How can a nanobody grip a surface that is partly greasy and partly charged? The target is a putative Se/S carrier protein-like domain-containing protein from Ruminococcus. Its site mixes alanine, valine and leucine with lysine, arginine and polar side chains, mostly on helices, so a binder must cover nonpolar surface while making up for the water it strips from polar groups. All structures and binding outcomes here are computed, not measured.

Target sequence: MTTTIAMPSLTHAMKGQKVLQAAGYHTQVHKTKQGNAQGCGYSLQVQAGAASVLRLLEQSAVPFLSYTEE

Starting nanobody: QVKLQQSGGGLVQPGGSLRLSCAASESIASAILMGWYRQAPGNQRELVATIFKNSFINYADSVKGRFTISRDNAKNTVYLQMNNLEPGDTAVYYCNLLRYDDDDDVDGYWGQGTQVTVSS

Structure prediction before any mutation:
């Protein structure tokens, strides 16, 4: 199961990656095809279900824009 | 630097129970999260159970109803009670603690690992 999370900036994506990696999640930062008004063109890809991932980001005060779970 | 000392584990028959403990060298009251992860041979490490500072608990689907995470802030210890164990639970179990450091950066700490083997 994989969760992809749109991030507000590269800085937030890097912080989110550090938080998730410190908690043992397999996490990568990707540059998306096109940045727009909703995002800066960066996302986190996490090999986990969304519930645990989003809770951790919220508890760590790392903002995110949206997510998809596959 | 937080040191996590794990205890418990071992060999048990299917249907048996074990309790894992993880004692931290510092207070756990302010930790973002404490949790248990496991890694079976040939597999990636996977989440088993986490308990957050606000006491929200998250379990992997494969262990719900059989495992219970708890903590004792006075003893700086987190526990994993594992009931009705199955051969698929065989793995090395790792304790994890996540907290902010003095600069509001995030530090993660891991215990040494303990083997749990479920075999007839």
């Amino acid at each position: 199961m994989t969760t992809t999370i749109a991030m507000p900036s590269l800085t937030h994506a890097m912080k989110g990656q550090k938080v998730l990696q410190a908690a043992g999640y397999h996490t990568q930062v990707h540059k998306t095809k096109q940045g727009n008004a909703q995002g800066c063109g960066y996302s986190l890809q996490v090999q986990a279900g969304a519930a645990s991932v989003l809770r951790l980001l919220e508890q760590s005060a790392v903002p995110f824009l949206s997510y998809t779970e596959e | 630097q937080v040191k996590l000392q794990q205890s418990g584990g071992g060999l048990v028959q299917p249907g048996g129970s074990l309790r894992l403990s993880c004692a931290a060298s510092e207070s756990i009251a302010s930790a973002i999260l404490m949790g248990w992860y496991r890694q079976a041979p040939g597999n990636q490490r996977e989440l088993v159970a986490t308990i957050f500072k606000n006491s929200f608990i998250n379990y992997a689907d494969s262990v719900k109803g059989r495992f219970t995470i708890s903590r004792d802030n006075a003893k700086n210890t987190v526990y994993l009670q594992m009931n009705n164990l199955e051969p698929g639970d065989t793995a090395v179990y790792y304790c994890n603690l996540l907290r902010y450091d003095d600069d509001d950066d995030v530090d993660g700490y891991w215990g040494q690992g303990t083997q749990v083997t479920v075999s007839s």

Residues are numbered sequentially along each chain, without an antibody scheme. At the start, the binder's CDR2 faces target Ser52, Arg55, Leu56 and Gln59, while its framework and CDR3 surround target Ala22 and Ala23. Each mutant is built on the best design so far, called the reference, and compared with it.

Problem. Does R99A make a stronger or weaker predicted binder?

Solution. Far weaker. Arg99 in CDR3 has no lasting contact with the target, yet the alanine mutant cannot be placed with confidence. Contacts do not explain this, though the arginine may support its own aspartate-rich loop. Arg99 stays.

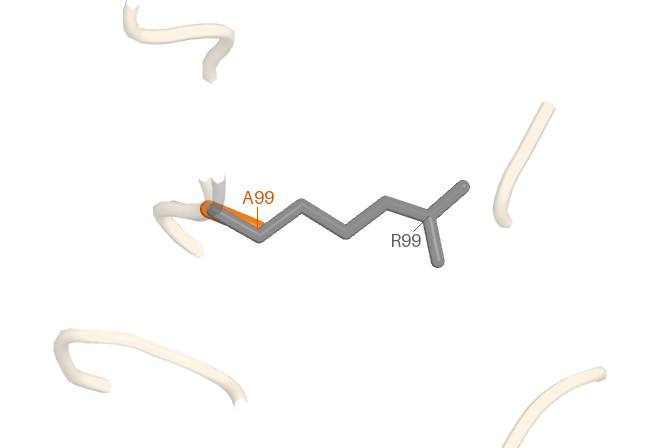
R99A is laid onto the reference, with the old side chain gray, the new one orange and no target residue (blue in these close-ups) near enough to draw. In every panel, a dashed line is a polar contact in that particular model; a bond that most other predictions lack is treated as absent in the text.

Problem. Is the binder predicted to be better or worse with N54D+L98V?

Solution. Better. In CDR2, Asn54 only grazes target Gln59, whereas Asp54 hydrogen-bonds to it and forms a salt bridge with target Arg55. In CDR3, Val98 keeps the leucine's contacts with target Ala22 and Ala23 but no longer reaches Leu56. Binder Phe52 trades target Gln59 for Ser52, and binder Asp105 stops packing against target Lys18. The new charge pair is a plausible cause, but neither mutation is tested alone. This mutant becomes the reference.

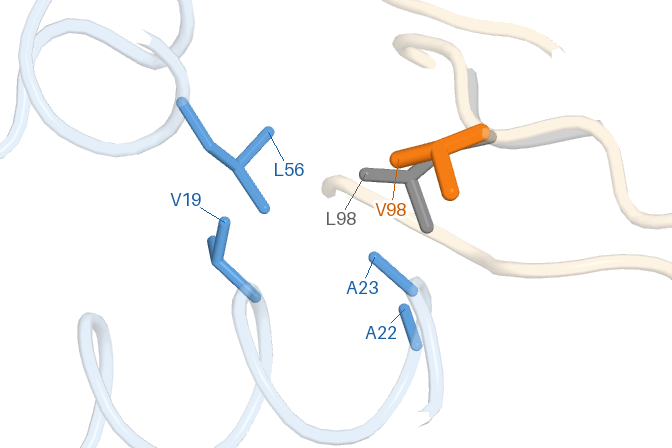
L98V is shown with target Val19, Ala22, Ala23 and Leu56.

Problem. Is V106I+G108E expected to harm or help binding?

Solution. It apparently does great harm. Val106 in CDR3 rests on target Val19, but Ile106 merely brushes Lys18. Gly108 skims target Ala22, while Glu108 finds no regular partner. The binder shifts, losing the hydrogen bond from its Asn96 to the target's Ala22 backbone, along with the packing of its Leu47 and Val98 on target Tyr25 and Ala23. Either larger side chain might crowd this area. Both are discarded.

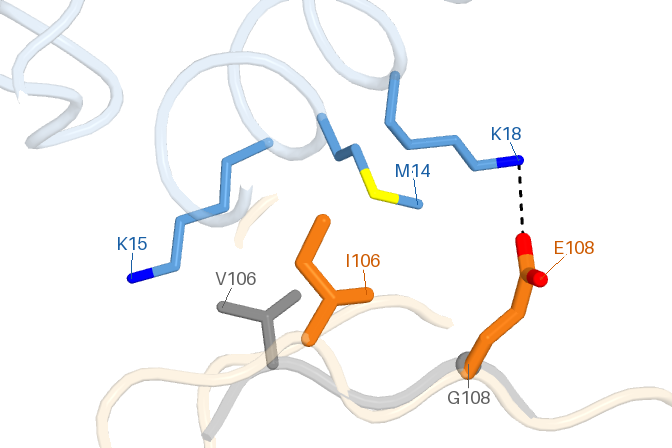
V106I+G108E is shown with the reference superposed, beside target Met14, Lys15 and Lys18.

Problem. Would Y100E give a better predicted binder than the reference?

Solution. No, a roughly equivalent one. Tyr100 in CDR3 lies against target Ser60 and hydrogen-bonds to its backbone. Glu100 instead touches target Leu10, with the binder in a different pose. The tie therefore does not show that glutamate can do the ring's job, and the reference stands.

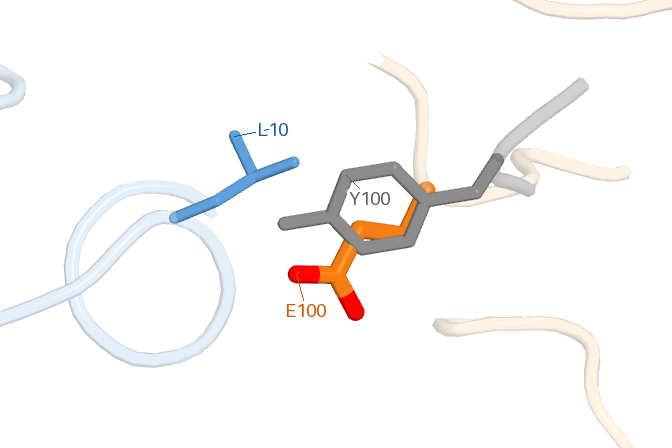
Y100E is shown with the reference superposed, beside target Leu10.

Problem. Would F52Y+F56R be expected to raise or lower binding?

Solution. Lower it, most likely. Both positions are in CDR2. Phe52 packs against target Ser52, Arg55 and Leu56; Tyr52 keeps the last two, adds Gln59 and hydrogen-bonds to the Ser52 backbone. Arg56 lies against target Arg55 as Phe56 does, but brings positive charges together, and binder Asp54 loses its salt bridge. Binder Ile32 and Tyr100 gain contacts while Tyr37 and Leu47 lose some. Repulsion is a reasonable suspect, though the tyrosine may share the blame. Neither is kept.

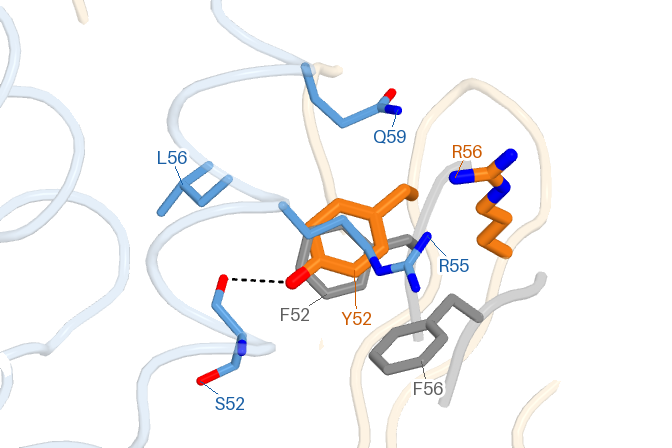
F52Y+F56R is shown with target Ser52, Arg55, Leu56 and Gln59.

Problem. Would you expect F56K+D105Q to bind more strongly or more weakly?

Solution. More weakly, by prediction. Lys56 still lies against target Arg55, but without an aromatic face to offer it. In CDR3, Gln105 exchanges the aspartate's salt bridge with target Lys18 for a glancing touch. Binder Ile32 picks up target Gln59. Both mutations make the binder more positive beside a positive target residue, so either could be responsible, and both are dropped.

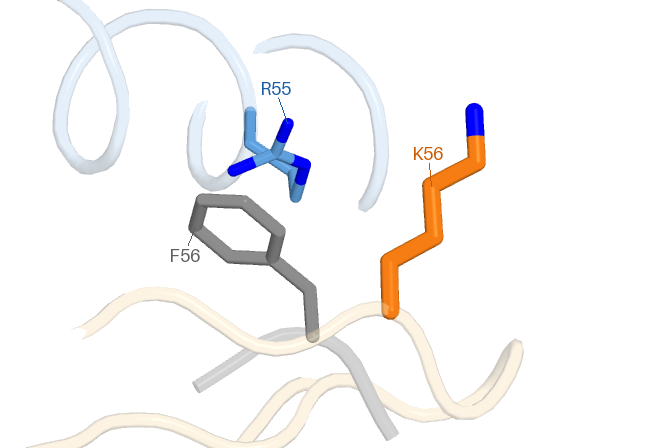
F56K is shown with target Arg55.

Problem. Does D107S make the modelled binder better or worse?

Solution. Neither; it stays comparable. Asp107 in CDR3 is at the fringe of target Lys18 and Ala22, and Ser107 brushes only Ala22. A charge with no salt bridge to lose seems dispensable here. The reference is unchanged.

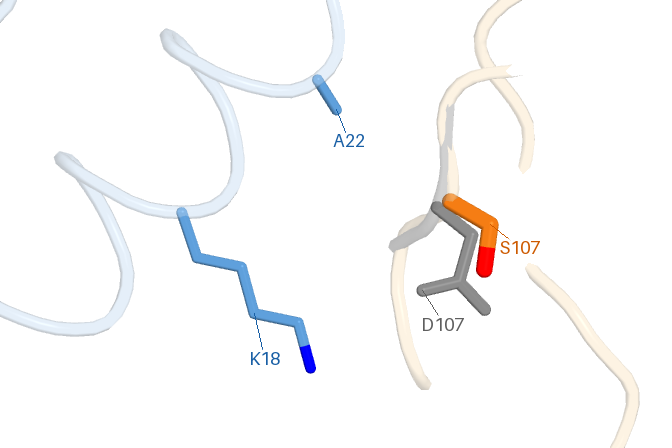
D107S is shown with target Lys18 and Ala22.

Problem. Is F52H helpful or harmful to predicted binding?

Solution. Harmful, apparently. His52 retains the phenylalanine's contacts with target Ser52, Arg55 and Leu56, and adds packing and a hydrogen bond to Gln59, which binder Ile32 also reaches. Extra contacts thus guarantee nothing. A more polar ring probably costs more to remove from water and suits the target's leucine less well. Phe52 stays.

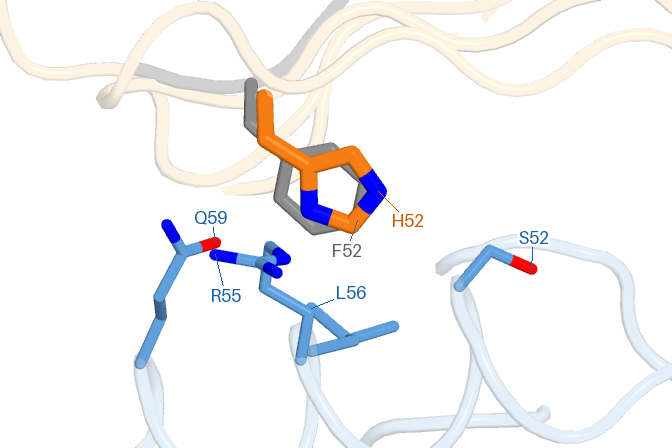
F52H is shown with target Ser52, Arg55, Leu56 and Gln59.

Problem. Would ordering F52T get you a better binder, as predicted?

Solution. No, a worse one. The short Thr52 touches only target Gln59, giving up Ser52, Arg55 and Leu56. Binder Ile32 now meets target Leu56 and binder Tyr100 meets Lys15, apparently without compensating. Together with the histidine and tyrosine mutants, this suggests that the position needs both bulk and a nonpolar surface. Phe52 is retained.

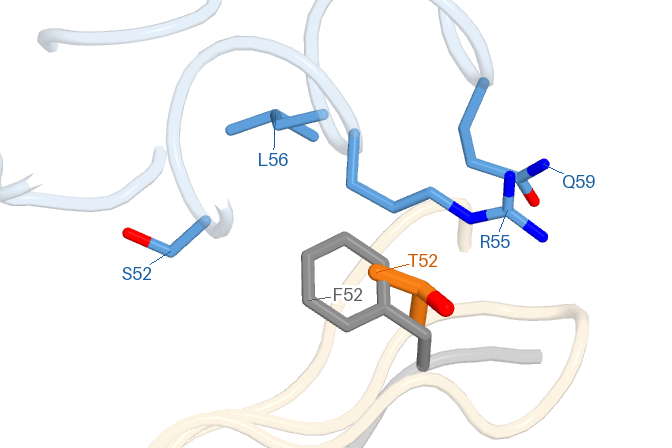
F52T is shown with target Ser52, Arg55, Leu56 and Gln59.

Problem. Relative to the reference, should D54P raise or lower predicted binding?

Solution. Lower it, most likely by a lot. The mutant has no reliable placement on the target. Proline can supply neither the aspartate's salt bridge to target Arg55 nor its hydrogen bond to Gln59, and its constrained backbone may also distort CDR2. Asp54 stays.

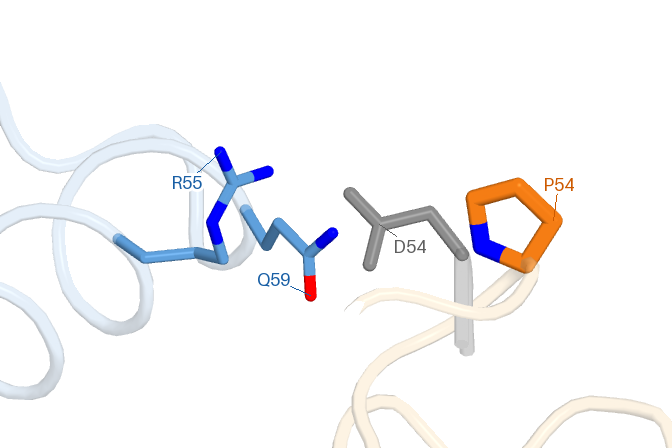
D54P is shown with target Arg55 and Gln59.

Problem. With D104E, is the computed binding stronger or weaker?

Solution. Neither; it is much as before. Neither acid makes a persistent target contact from this CDR3 position, so an extra methylene with the same charge presumably has little to alter. The mutation is not adopted.

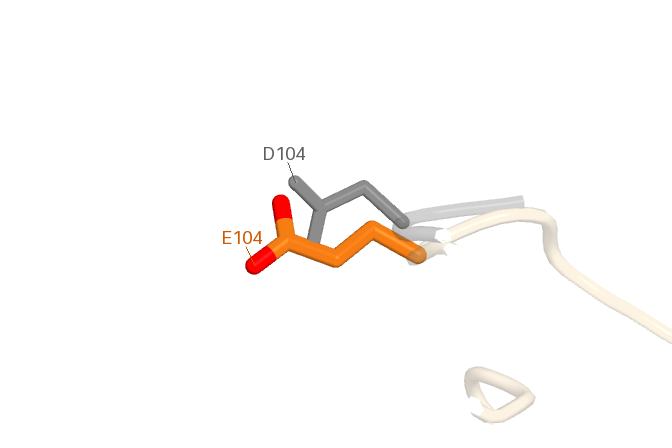
D104E is shown with no target residue close enough to draw.

Problem. Does N58D turn the reference into a better or a worse predicted binder?

Solution. A better one. Asn58 in CDR2 simply rests against target Ser52, whereas Asp58 hydrogen-bonds to it. A carboxylate is a good acceptor for a serine hydroxyl, which may explain the gain. Binder Leu47 lets go of target Tyr25, and binder Ile32 meets Gln59, as it also does in several rejected mutants. This is the new reference.

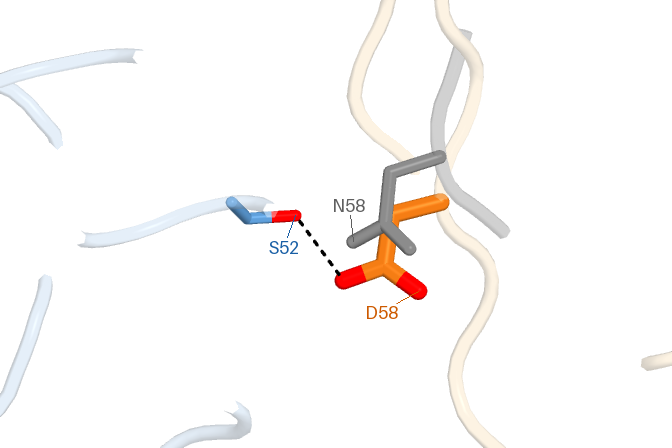
N58D is shown with target Ser52.

Problem. Is D107E predicted to be harmful or helpful?

Solution. Neither, apparently. Despite its longer reach, Glu107 forms no salt bridge with target Lys18 and only skims Ala22. Framework Tyr37 gains packing on target Ala23, to no evident effect. As with serine, this CDR3 position seems too peripheral to matter, and Asp107 remains.

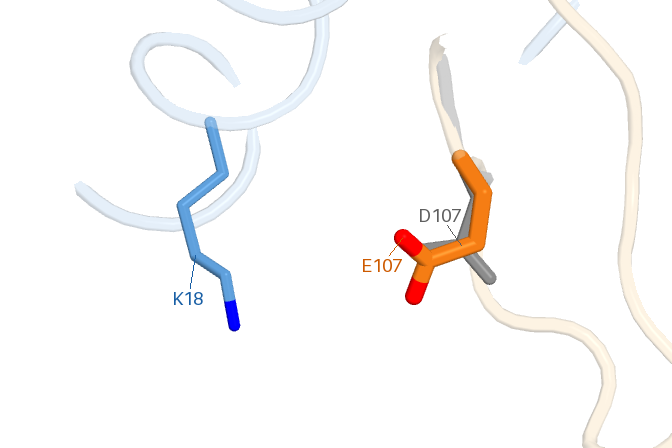
D107E is shown with target Lys18.

Problem. Would I32P+D54N be expected to outperform the reference?

Solution. No, it is predicted to bind far worse, and no dependable pose emerges. Ile32 in CDR1 packs against target Gln59, and proline there could bend the loop. Asn54 removes the charge that pairs with target Arg55. Because the starting design adopts a pose with Asn54, the proline is the likelier disruptor, though this is not isolated. Both are rejected.

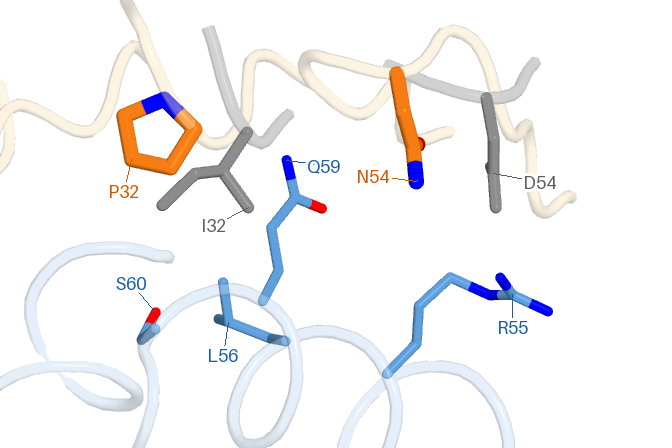
I32P+D54N is shown with target Arg55, Leu56, Gln59 and Ser60.

Problem. Is S55G+Y100W expected to raise or lower binding?

Solution. Raise it, most likely. In CDR3, Trp100 gives up the tyrosine's hydrogen bonds to the backbone of target Gln59 and Ser60, but spreads its larger ring over Ser60 and Ala61. Binder position 55 makes no sustained target contact as serine or glycine, although glycine might ease the CDR2 turn. Broader packing may be the cause, but the credit cannot be divided. Both mutations enter the reference.

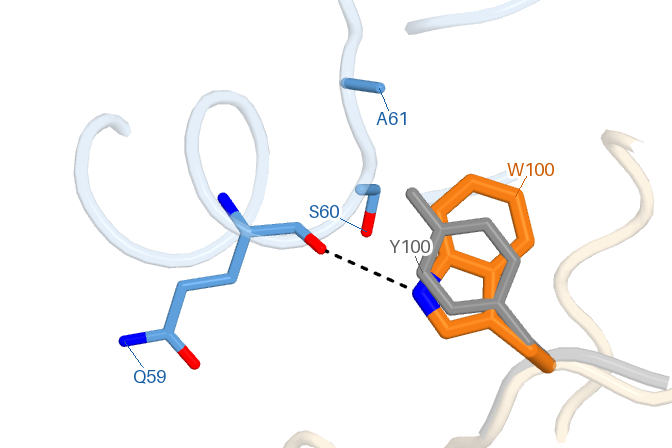
Y100W is shown with target Gln59, Ser60 and Ala61.

Problem. Does D101N+D107E strengthen or weaken predicted binding?

Solution. Neither; it is comparable. CDR3 position 101 has no regular target partner as aspartate or asparagine, and Glu107 again only brushes target Ala22, losing the aspartate's slight touch on Lys18. Removing an unpaired charge seems to cost little here. Neither mutation is carried forward.

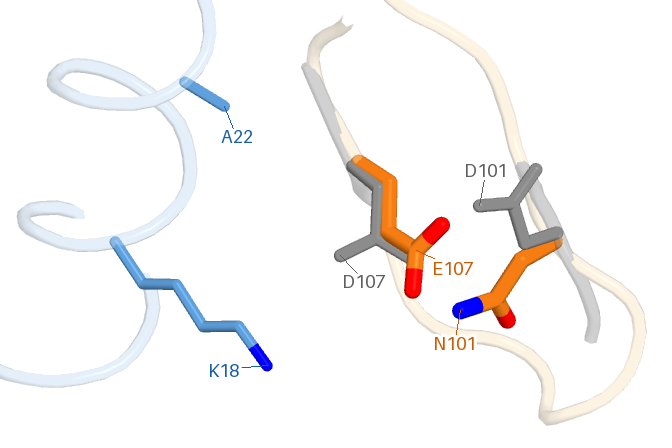
D101N+D107E is shown with target Lys18 and Ala22.

The best design overall carries N54D+S55G+N58D+L98V+Y100W. It is predicted to bind far better than the start, with a confidently modelled interface.

Final nanobody: QVKLQQSGGGLVQPGGSLRLSCAASESIASAILMGWYRQAPGNQRELVATIFKDGFIDYADSVKGRFTISRDNAKNTVYLQMNNLEPGDTAVYYCNLVRWDDDDDVDGYWGQGTQVTVSS

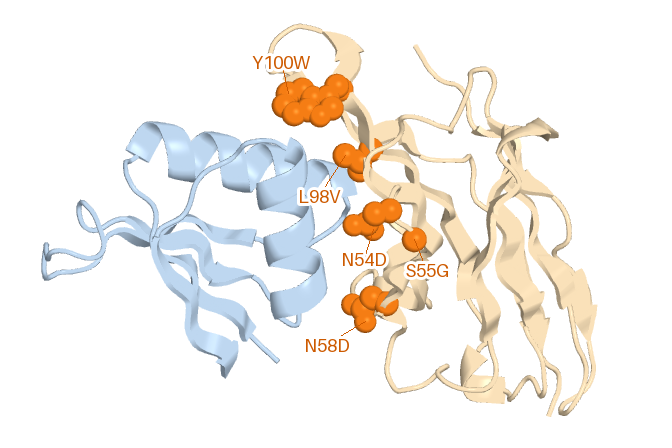
The final complex has the target in pale blue, the binder in pale orange and the side chains that differ from the start as orange spheres.

What does this target want from a binder? Around its Ser52, Arg55, Leu56 and Gln59, the predictions favor nonpolar rings accompanied by well-placed acids. Binder Phe52 covers the first three, Phe56 lies on target Ala51 and Arg55, Asp54 pairs with Arg55 and Gln59, and Asp58 hydrogen-bonds to Ser52. They also favor the design with a broad ring, binder Trp100, over target Ser60 and Ala61, although that mutation is only seen together with Gly55.

On the other helix, the favored design uses compact nonpolar side chains and one salt bridge: binder Val98 on target Ala23, Val106 on Val19 and Asp105 with Lys18. Binder Tyr37 and Asn96 hydrogen-bond to the backbone of target Ala23 and Ala22, while binder Leu33 and Trp110 add packing and Gln44 and Arg45 meet target His26. These last six binder positions are never varied, so their importance is inferred from the model alone.

The predictions argue against a smaller or more polar residue at binder position 52, proline at 54, and replacing Arg99 with alanine, even though it has no steady target contact. Less certainly, since these come in paired mutations, they disfavor positive charge at 56, loss of the acid at 105, proline at 32 and added bulk at 106 and 108. Binder positions 101, 104 and 107 appear to tolerate the polar substitutions tried, with no predicted gain.